The target is a DUF6966 domain-containing protein from Xanthomonadaceae.

Target sequence: MDDRAAQLDELIRELSALCDLLARDSACEWRRHFVSCLHQAEALTDNPLDQQSLNLLSGSVMSVFGGMGSFNDYVPFKHGRLIAGMEALDEASGRVHEAALALRVIAVRD

Starting minibinder sequence: SNELTPESFQEFLRDAALETKDPSVKYVFKYALTLAKGLSAEEGVEALFEAAAANLSPEGYEEVARRYRAFRN

This is the structural model for those sequences.
């Protein structure tokens, strides 16, 4: 059984959910990146999957998770208040990261 | 015990945000870290507890207070 198509479908679902959450903060600079990743993922569903394309998608998603100045530093606050409904952001972003990581395969050579 | 400096307080906030499981408490620590840059350590502590009071249940506020006491011991 080829789990790659199922993993891509899960990443699409998780990206869609994250984008919906981020839309609650109109000032969020990160939503455009994740929308772009979602479109990239959706474009792959219409074609035979190849691991290079999945690795590129995973890399695009994961490129904003990291050190200082990354998405990991984003806080969903406006005027000193946590934006209603965005308490779920920590879990939703973690699910996106995990789904993207699951797609990545390191090439094995003899 | 830890000396209260801008640097030690910012490190405390970073560590607390990583360790905390409650999402609202985690985000209060992360938010306080963004505020603490450019503040004295004492001003940063005030900002932390103001954010906690505004955003957390009594239980969440107690979690912030507990972690801060542990940092200062």
């Amino acid at each position: 059984m080829d789990d790659r198509a199922a993993q891509l479908d899960e990443l699409i679902r998780e990206l869609s959910a994250l984008c919906d959450l981020l839309a609650r903060d109109s000032a969020c600079e990160w939503r455009r990146h994740f929308v772009s990743c979602l479109h990239q993922a959706e474009a792959l569903t219409d074609n035979p999957l190849d691991q290079q394309s999945l690795n590129l998608l995973s890399g695009s998603v994961m490129s904003v998770f990291g050190g200082m100045g990354s998405f990991n530093d984003y806080v969903p606050f406006k005027h000193g208040r946590l934006i209603a409904g965005m308490e779920a952001l920590d879990e939703a972003s973690g699910r996106v990261h995990e789904a993207a990581l699951a797609l990545r395969v390191i090439a094995v050579r003899d | 015990s830890n000396e209260l400096t801008p640097e030690s307080f910012q490190e405390f906030l970073r560590d607390a945000a990583l360790e905390t499981k409650d999402p609202s408490v985690k985000y209060v620590f992360k938010y306080a870290l963004t505020l603490a840059k450019g503040l004295s350590a004492e001003e940063g502590v005030e900002a932390l507890f103001e954010a906690a009071a505004a955003n957390l249940s009594p239980e969440g506020y107690e979690e912030v207070a507990r972690r801060y006491r542990a940092f200062r011991n």

All structures here are computer models, and every effect on binding is predicted from their interfaces, not measured.

## Trial 1: Y27→W and N55→Q

Upon Y27→W and N55→Q in the binder, the complex is predicted to form far less readily. In the starting design, our first parent, Y27 on helix 2 lies against target V75, P76, F77, L82, L89 and D90. N55 on helix 3 hydrogen-bonds to the backbone of target G80 and L82. Both replacements are larger, and the variant cannot be placed reliably, so neither mutation can be singled out.

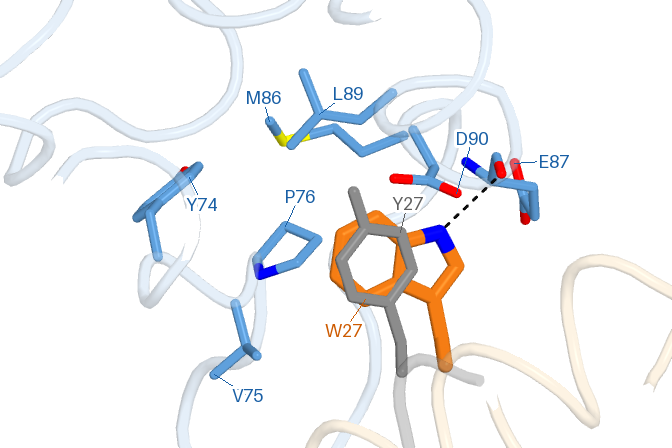
Y27→W near target V75, P76, E87 and D90, with the old side chain gray, the new one orange and target residues blue. The close-ups each come from a single predicted structure, whose polar contacts are dashed; the discussion ignores those that don't recur across predictions.

## Trial 2: T34→V

If T34→V is introduced, predicted binding stays about the same. T34, on helix 2, only grazes target V75. Valine swaps the hydroxyl for a methyl but merely brushes target D73 and V75, and the parent is kept.

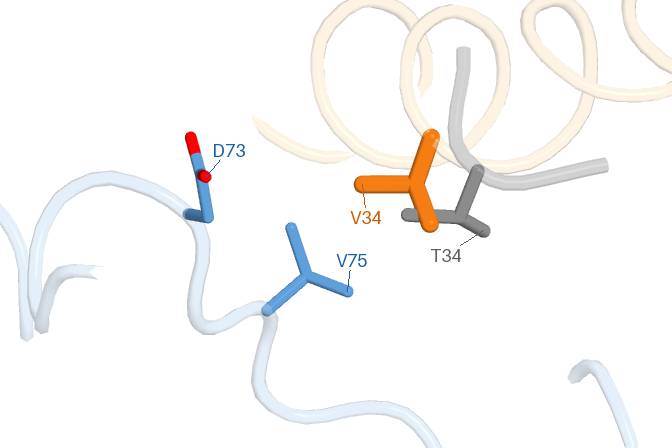
T34→V beside target D73 and V75.

## Trial 3: N55→D

If N55→D were made, binding would be expected to suffer severely. No dependable bound arrangement emerges. Aspartate has nearly asparagine's shape, but it is charged and lacks the amide NH2, so it probably cannot reproduce the hydrogen bonding to the target backbone.

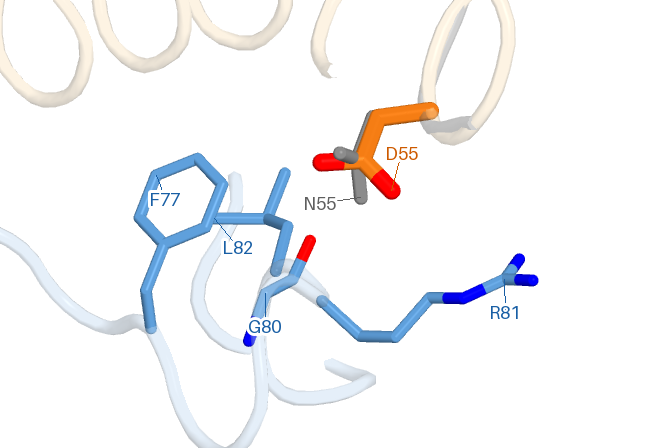
N55→D laid onto the parent's pose, near target F77, G80, R81 and L82.

## Trial 4: K30→A

With K30→A, predicted binding weakens. K30 reaches from helix 2 to hydrogen-bond with the backbone of target N72, whereas alanine just skims target V75. Binder Y27 also loses its packing against V75, so the cost may extend beyond the missing bond.

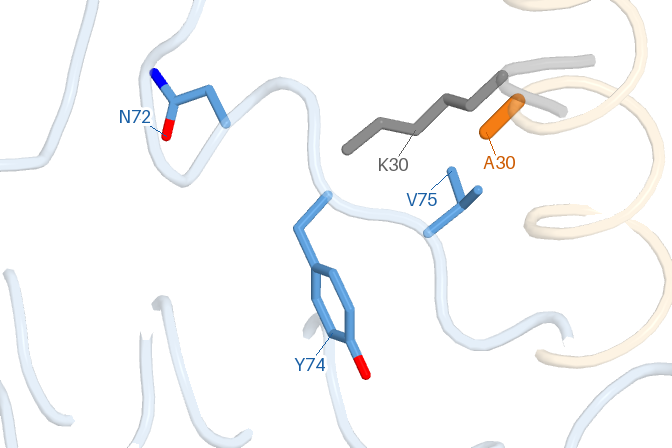
K30→A with target N72, Y74 and V75.

## Trial 5: P23→K and Y31→W

Here P23→K and Y31→W are examined together. Predicted binding is greatly diminished. In the parent's helix 2, P23 rests on target E87, and Y31 on target F77 and G80. The variant yields no trustworthy complex. Tryptophan may be too bulky here, but its effect cannot be separated from lysine's.

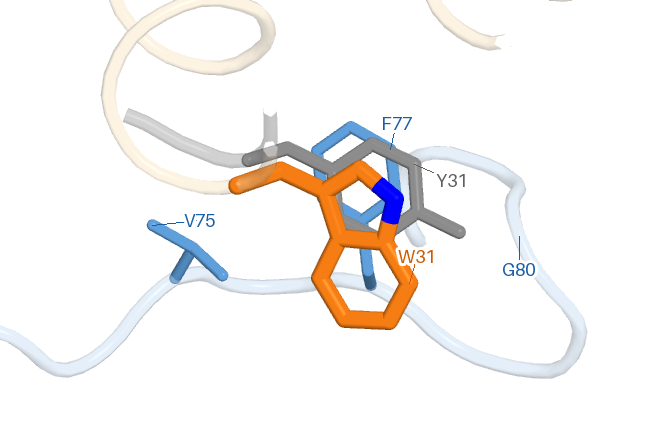
Y31→W next to target V75, F77 and G80.

## Trial 6: N55→Y

Upon N55→Y, the complex is expected to form much less readily. The binder's position on the target becomes uncertain. A large aromatic ring probably cannot fit where the compact amide meets the backbone of target G80 and L82.

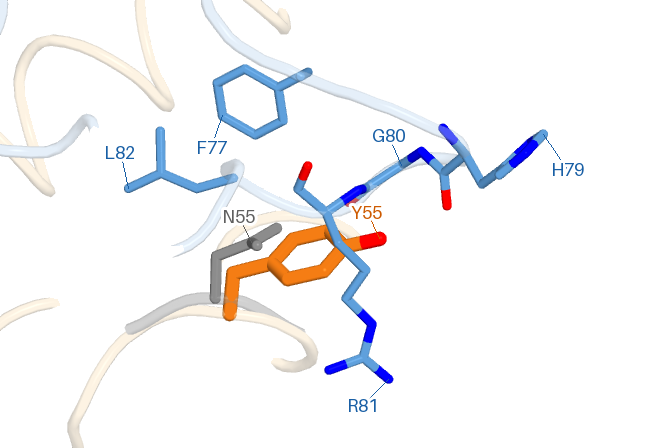
N55→Y superimposed on the parent's pose, among target F77, H79, G80, R81 and L82.

## Trial 7: Y27→L

If Y27→L is introduced, binding is predicted to improve, and this variant becomes the parent. Leucine keeps target P76, F77 and L82 and adds E87, while giving up V75, L89 and D90, including tyrosine's hydrogen bond to the D90 backbone. Binder T34 now settles against target V75. A smaller hydrophobic side chain may seat the helix better, despite touching less of the target itself.

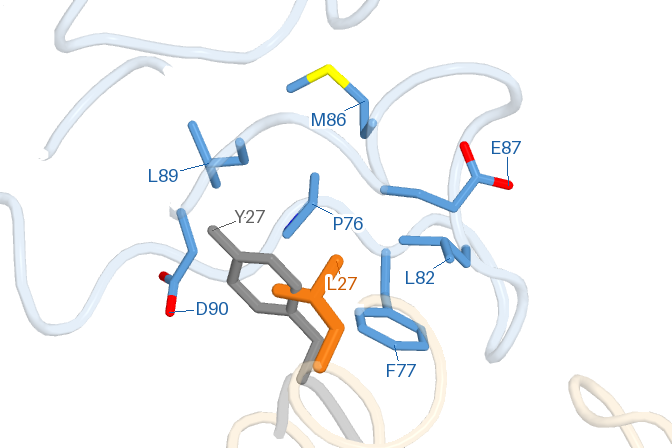
Y27→L amid target P76, F77, L82, E87 and D90.

## Trial 8: T34→V

If T34→V were made in this new parent, predicted binding would be essentially untouched. Threonine and valine are similarly branched, and both lean on target V75. The mutation is not carried forward.

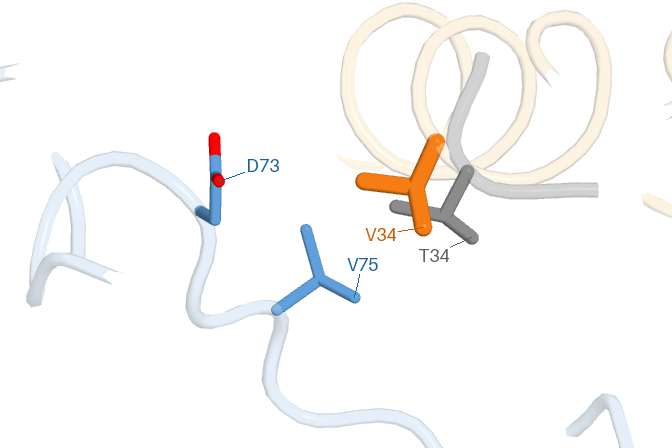
T34→V facing target D73 and V75.

## Trial 9: N55→T

With N55→T, modelled binding weakens sharply. The parent's N55 bonds to the backbone of target G80 and L82 and lies against R81. Threonine is polar but apparently too short, making only glancing contact with this loop. Elsewhere, binder L27 loses target E87, binder T34 loses target V75, and binder K30 loses the salt bridge it makes to target D90 in this parent.

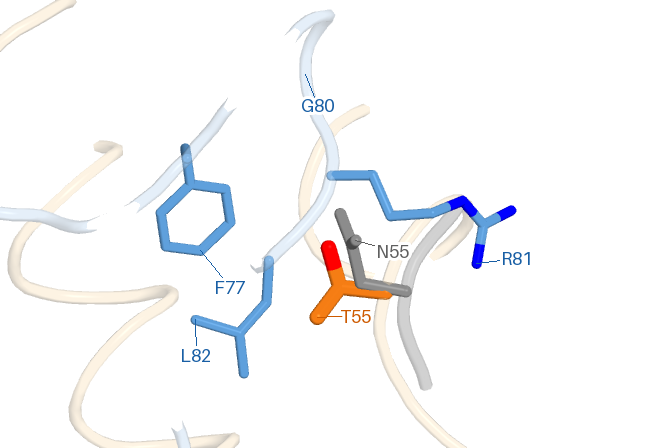
N55→T by target F77, G80, R81 and L82.

## Trial 10: S24→V and K37→R

Here S24→V and K37→R, both on helix 2, are examined. Predicted binding is enhanced, and both enter the parent. Serine hardly reaches target L82 and E87, while valine presses its nonpolar surface against them. K37 has no stable partner, but arginine forms a salt bridge with target D73. Binder P23 loses contact with target E87. Either mutation, or both, could account for the gain.

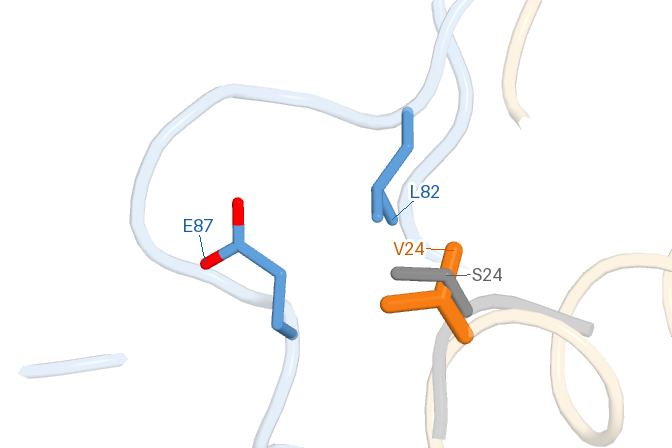
S24→V alongside target L82 and E87.

## Trial 11: T34→V

Upon T34→V in the parent carrying V24, L27 and R37, the complex is predicted to form more readily, so V34 is kept. The contacts do not explain this: threonine sits against target V75, while valine only brushes target D73 and V75. The same mutation is neutral in trials 2 and 8, which suggests that its value depends on the surrounding sequence.

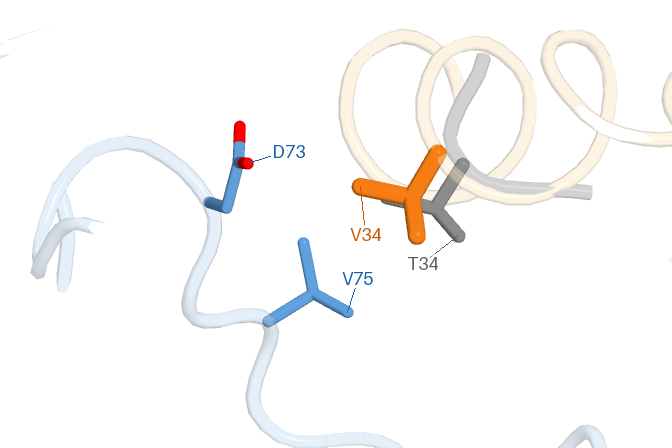
T34→V near target D73 and V75.

## Trial 12: Y31→R

If Y31→R is introduced, binding is expected to weaken greatly. Y31 covers target V75, F77 and G80. Arginine retains V75 and F77 but loses G80, and new packing between binder N55 and target F77 does not compensate. Glycine leaves its backbone exposed, and a flat ring plausibly suits that surface better than a flexible, charged chain.

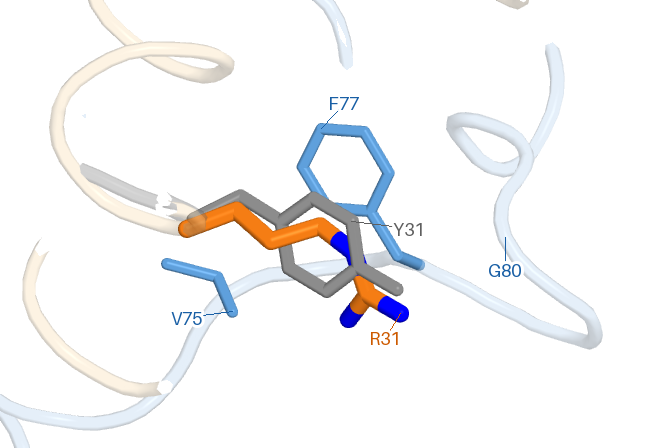
Y31→R with target V75, F77 and G80.

## Trial 13: V34→N

If V34→N were made, predicted binding would be compromised. Asparagine gains a hydrogen bond to the backbone of target D73, where valine makes only light contact. The new bond may not repay the cost of stripping water from the amide, and asparagine is also a poor helix former.

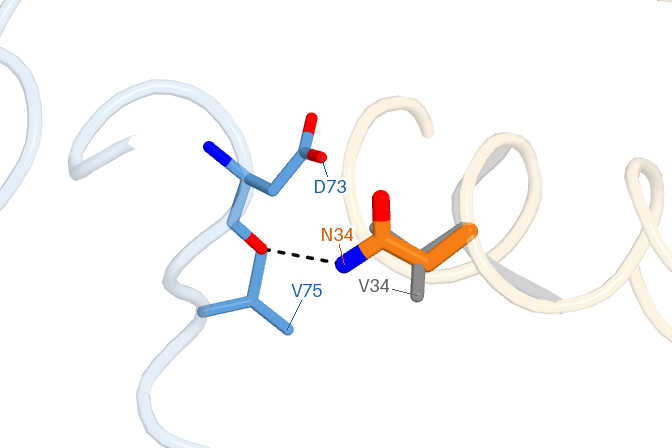
V34→N beside target D73 and V75.

## Trial 14: N55→D

With N55→D in the current parent, computed binding falls steeply. Aspartate still lies against target R81 and bonds to the L82 backbone, but the bond to G80 is gone. This fits asparagine donating a hydrogen bond to G80 and accepting one from L82, since a carboxylate can only accept.

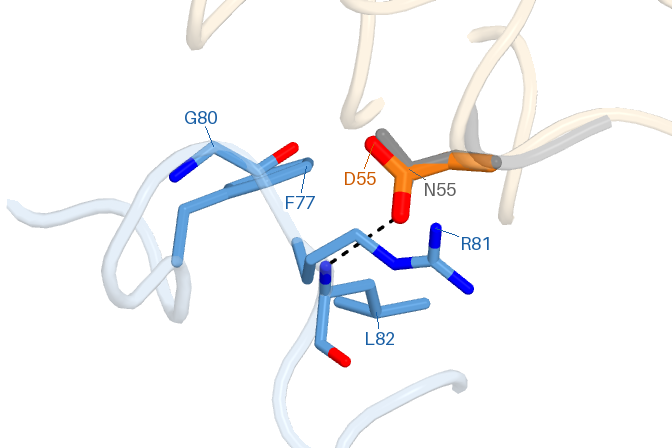
N55→D among target F77, G80, R81 and L82.

## Trial 15: L27→Y and K30→Y

Here L27→Y and K30→Y are examined. Predicted binding is strongly diminished. Y27 regains its broad footprint and its bond to the target D90 backbone, and binder P23 again meets target E87. Y30, however, only skims target V75 and D90, and the salt bridge to D90 disappears. Trials 4 and 7 suggest that both mutations could contribute, though their shares are unknown.

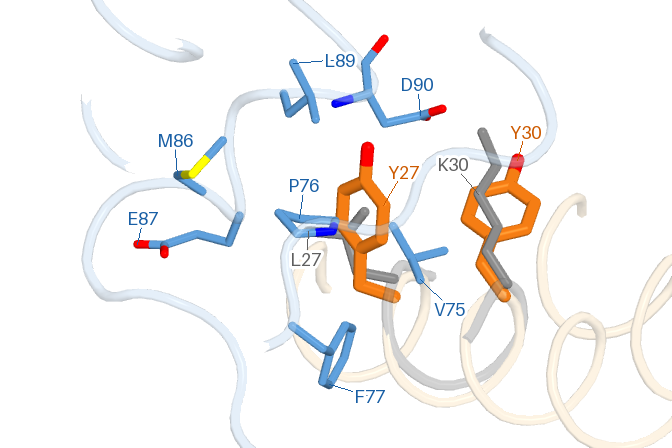
L27→Y and K30→Y near target V75, P76, F77, E87 and D90.

## Trial 16: Y31→S

Upon Y31→S, the complex is predicted to form far less readily. Like arginine, serine keeps target V75 and F77 but loses G80, while binder N55 gains F77. Similar losses from such different side chains point to the tyrosine ring, and its reach to G80, as the likely requirement.

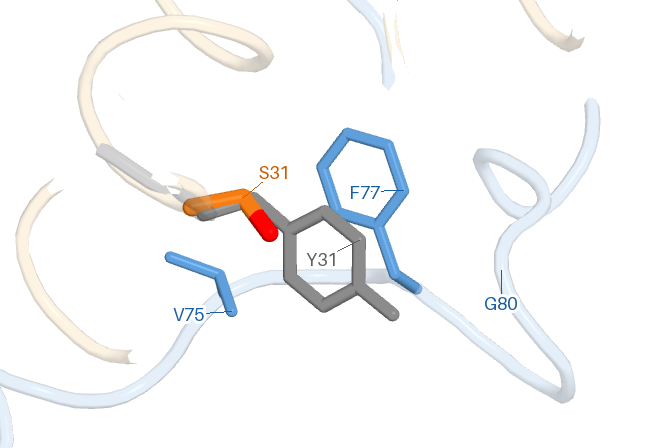
Y31→S next to target V75, F77 and G80.

## The resulting design

The best design is that of trial 11. It carries S24→V, Y27→L, T34→V and K37→R, has a confidently modelled interface, and is predicted to bind far better than the starting design.

Final sequence: SNELTPESFQEFLRDAALETKDPVVKLVFKYALVLARGLSAEEGVEALFEAAAANLSPEGYEEVARRYRAFRN

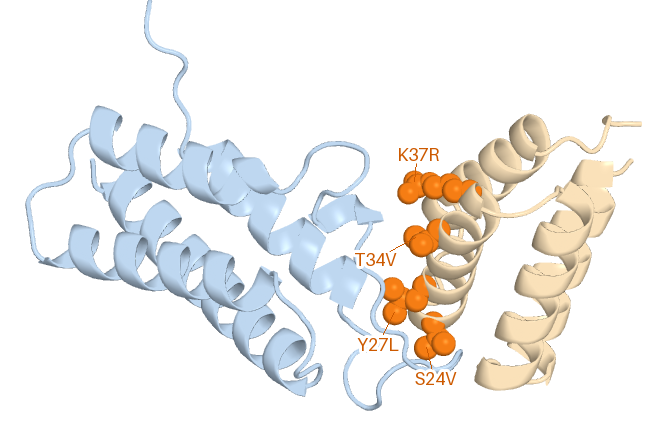
The whole final complex, with the target pale blue, the binder pale orange and side chains that differ from the start as orange spheres.

## What this target wants

The predictions favor a binder that lays helix 2 across the target's loop residues from V75 to E87, with a compact hydrophobic leucine at position 27 and tyrosine at 31. From helix 3, they favor asparagine at 55, whose amide bonds to the backbone of target G80 and L82, next to a bond from the binder's A54 backbone to target R81.

Around this core, the preferred design meets acidic residues with basic ones: binder K30 pairs with target D90, binder K26 rests against the same aspartate, and binder R37 pairs with target D73. Valine suits binder positions 24 and 34, although V24 is only tested together with R37, and V34 helps only once both are present.

The predictions argue against replacing binder N55, even with the similar aspartate, and against arginine or serine at 31, loss of the lysine at 30, tyrosine at 27 and asparagine at 34. At these last two positions, an extra hydrogen bond comes with weaker predicted binding, so judge each side chain by its whole fit.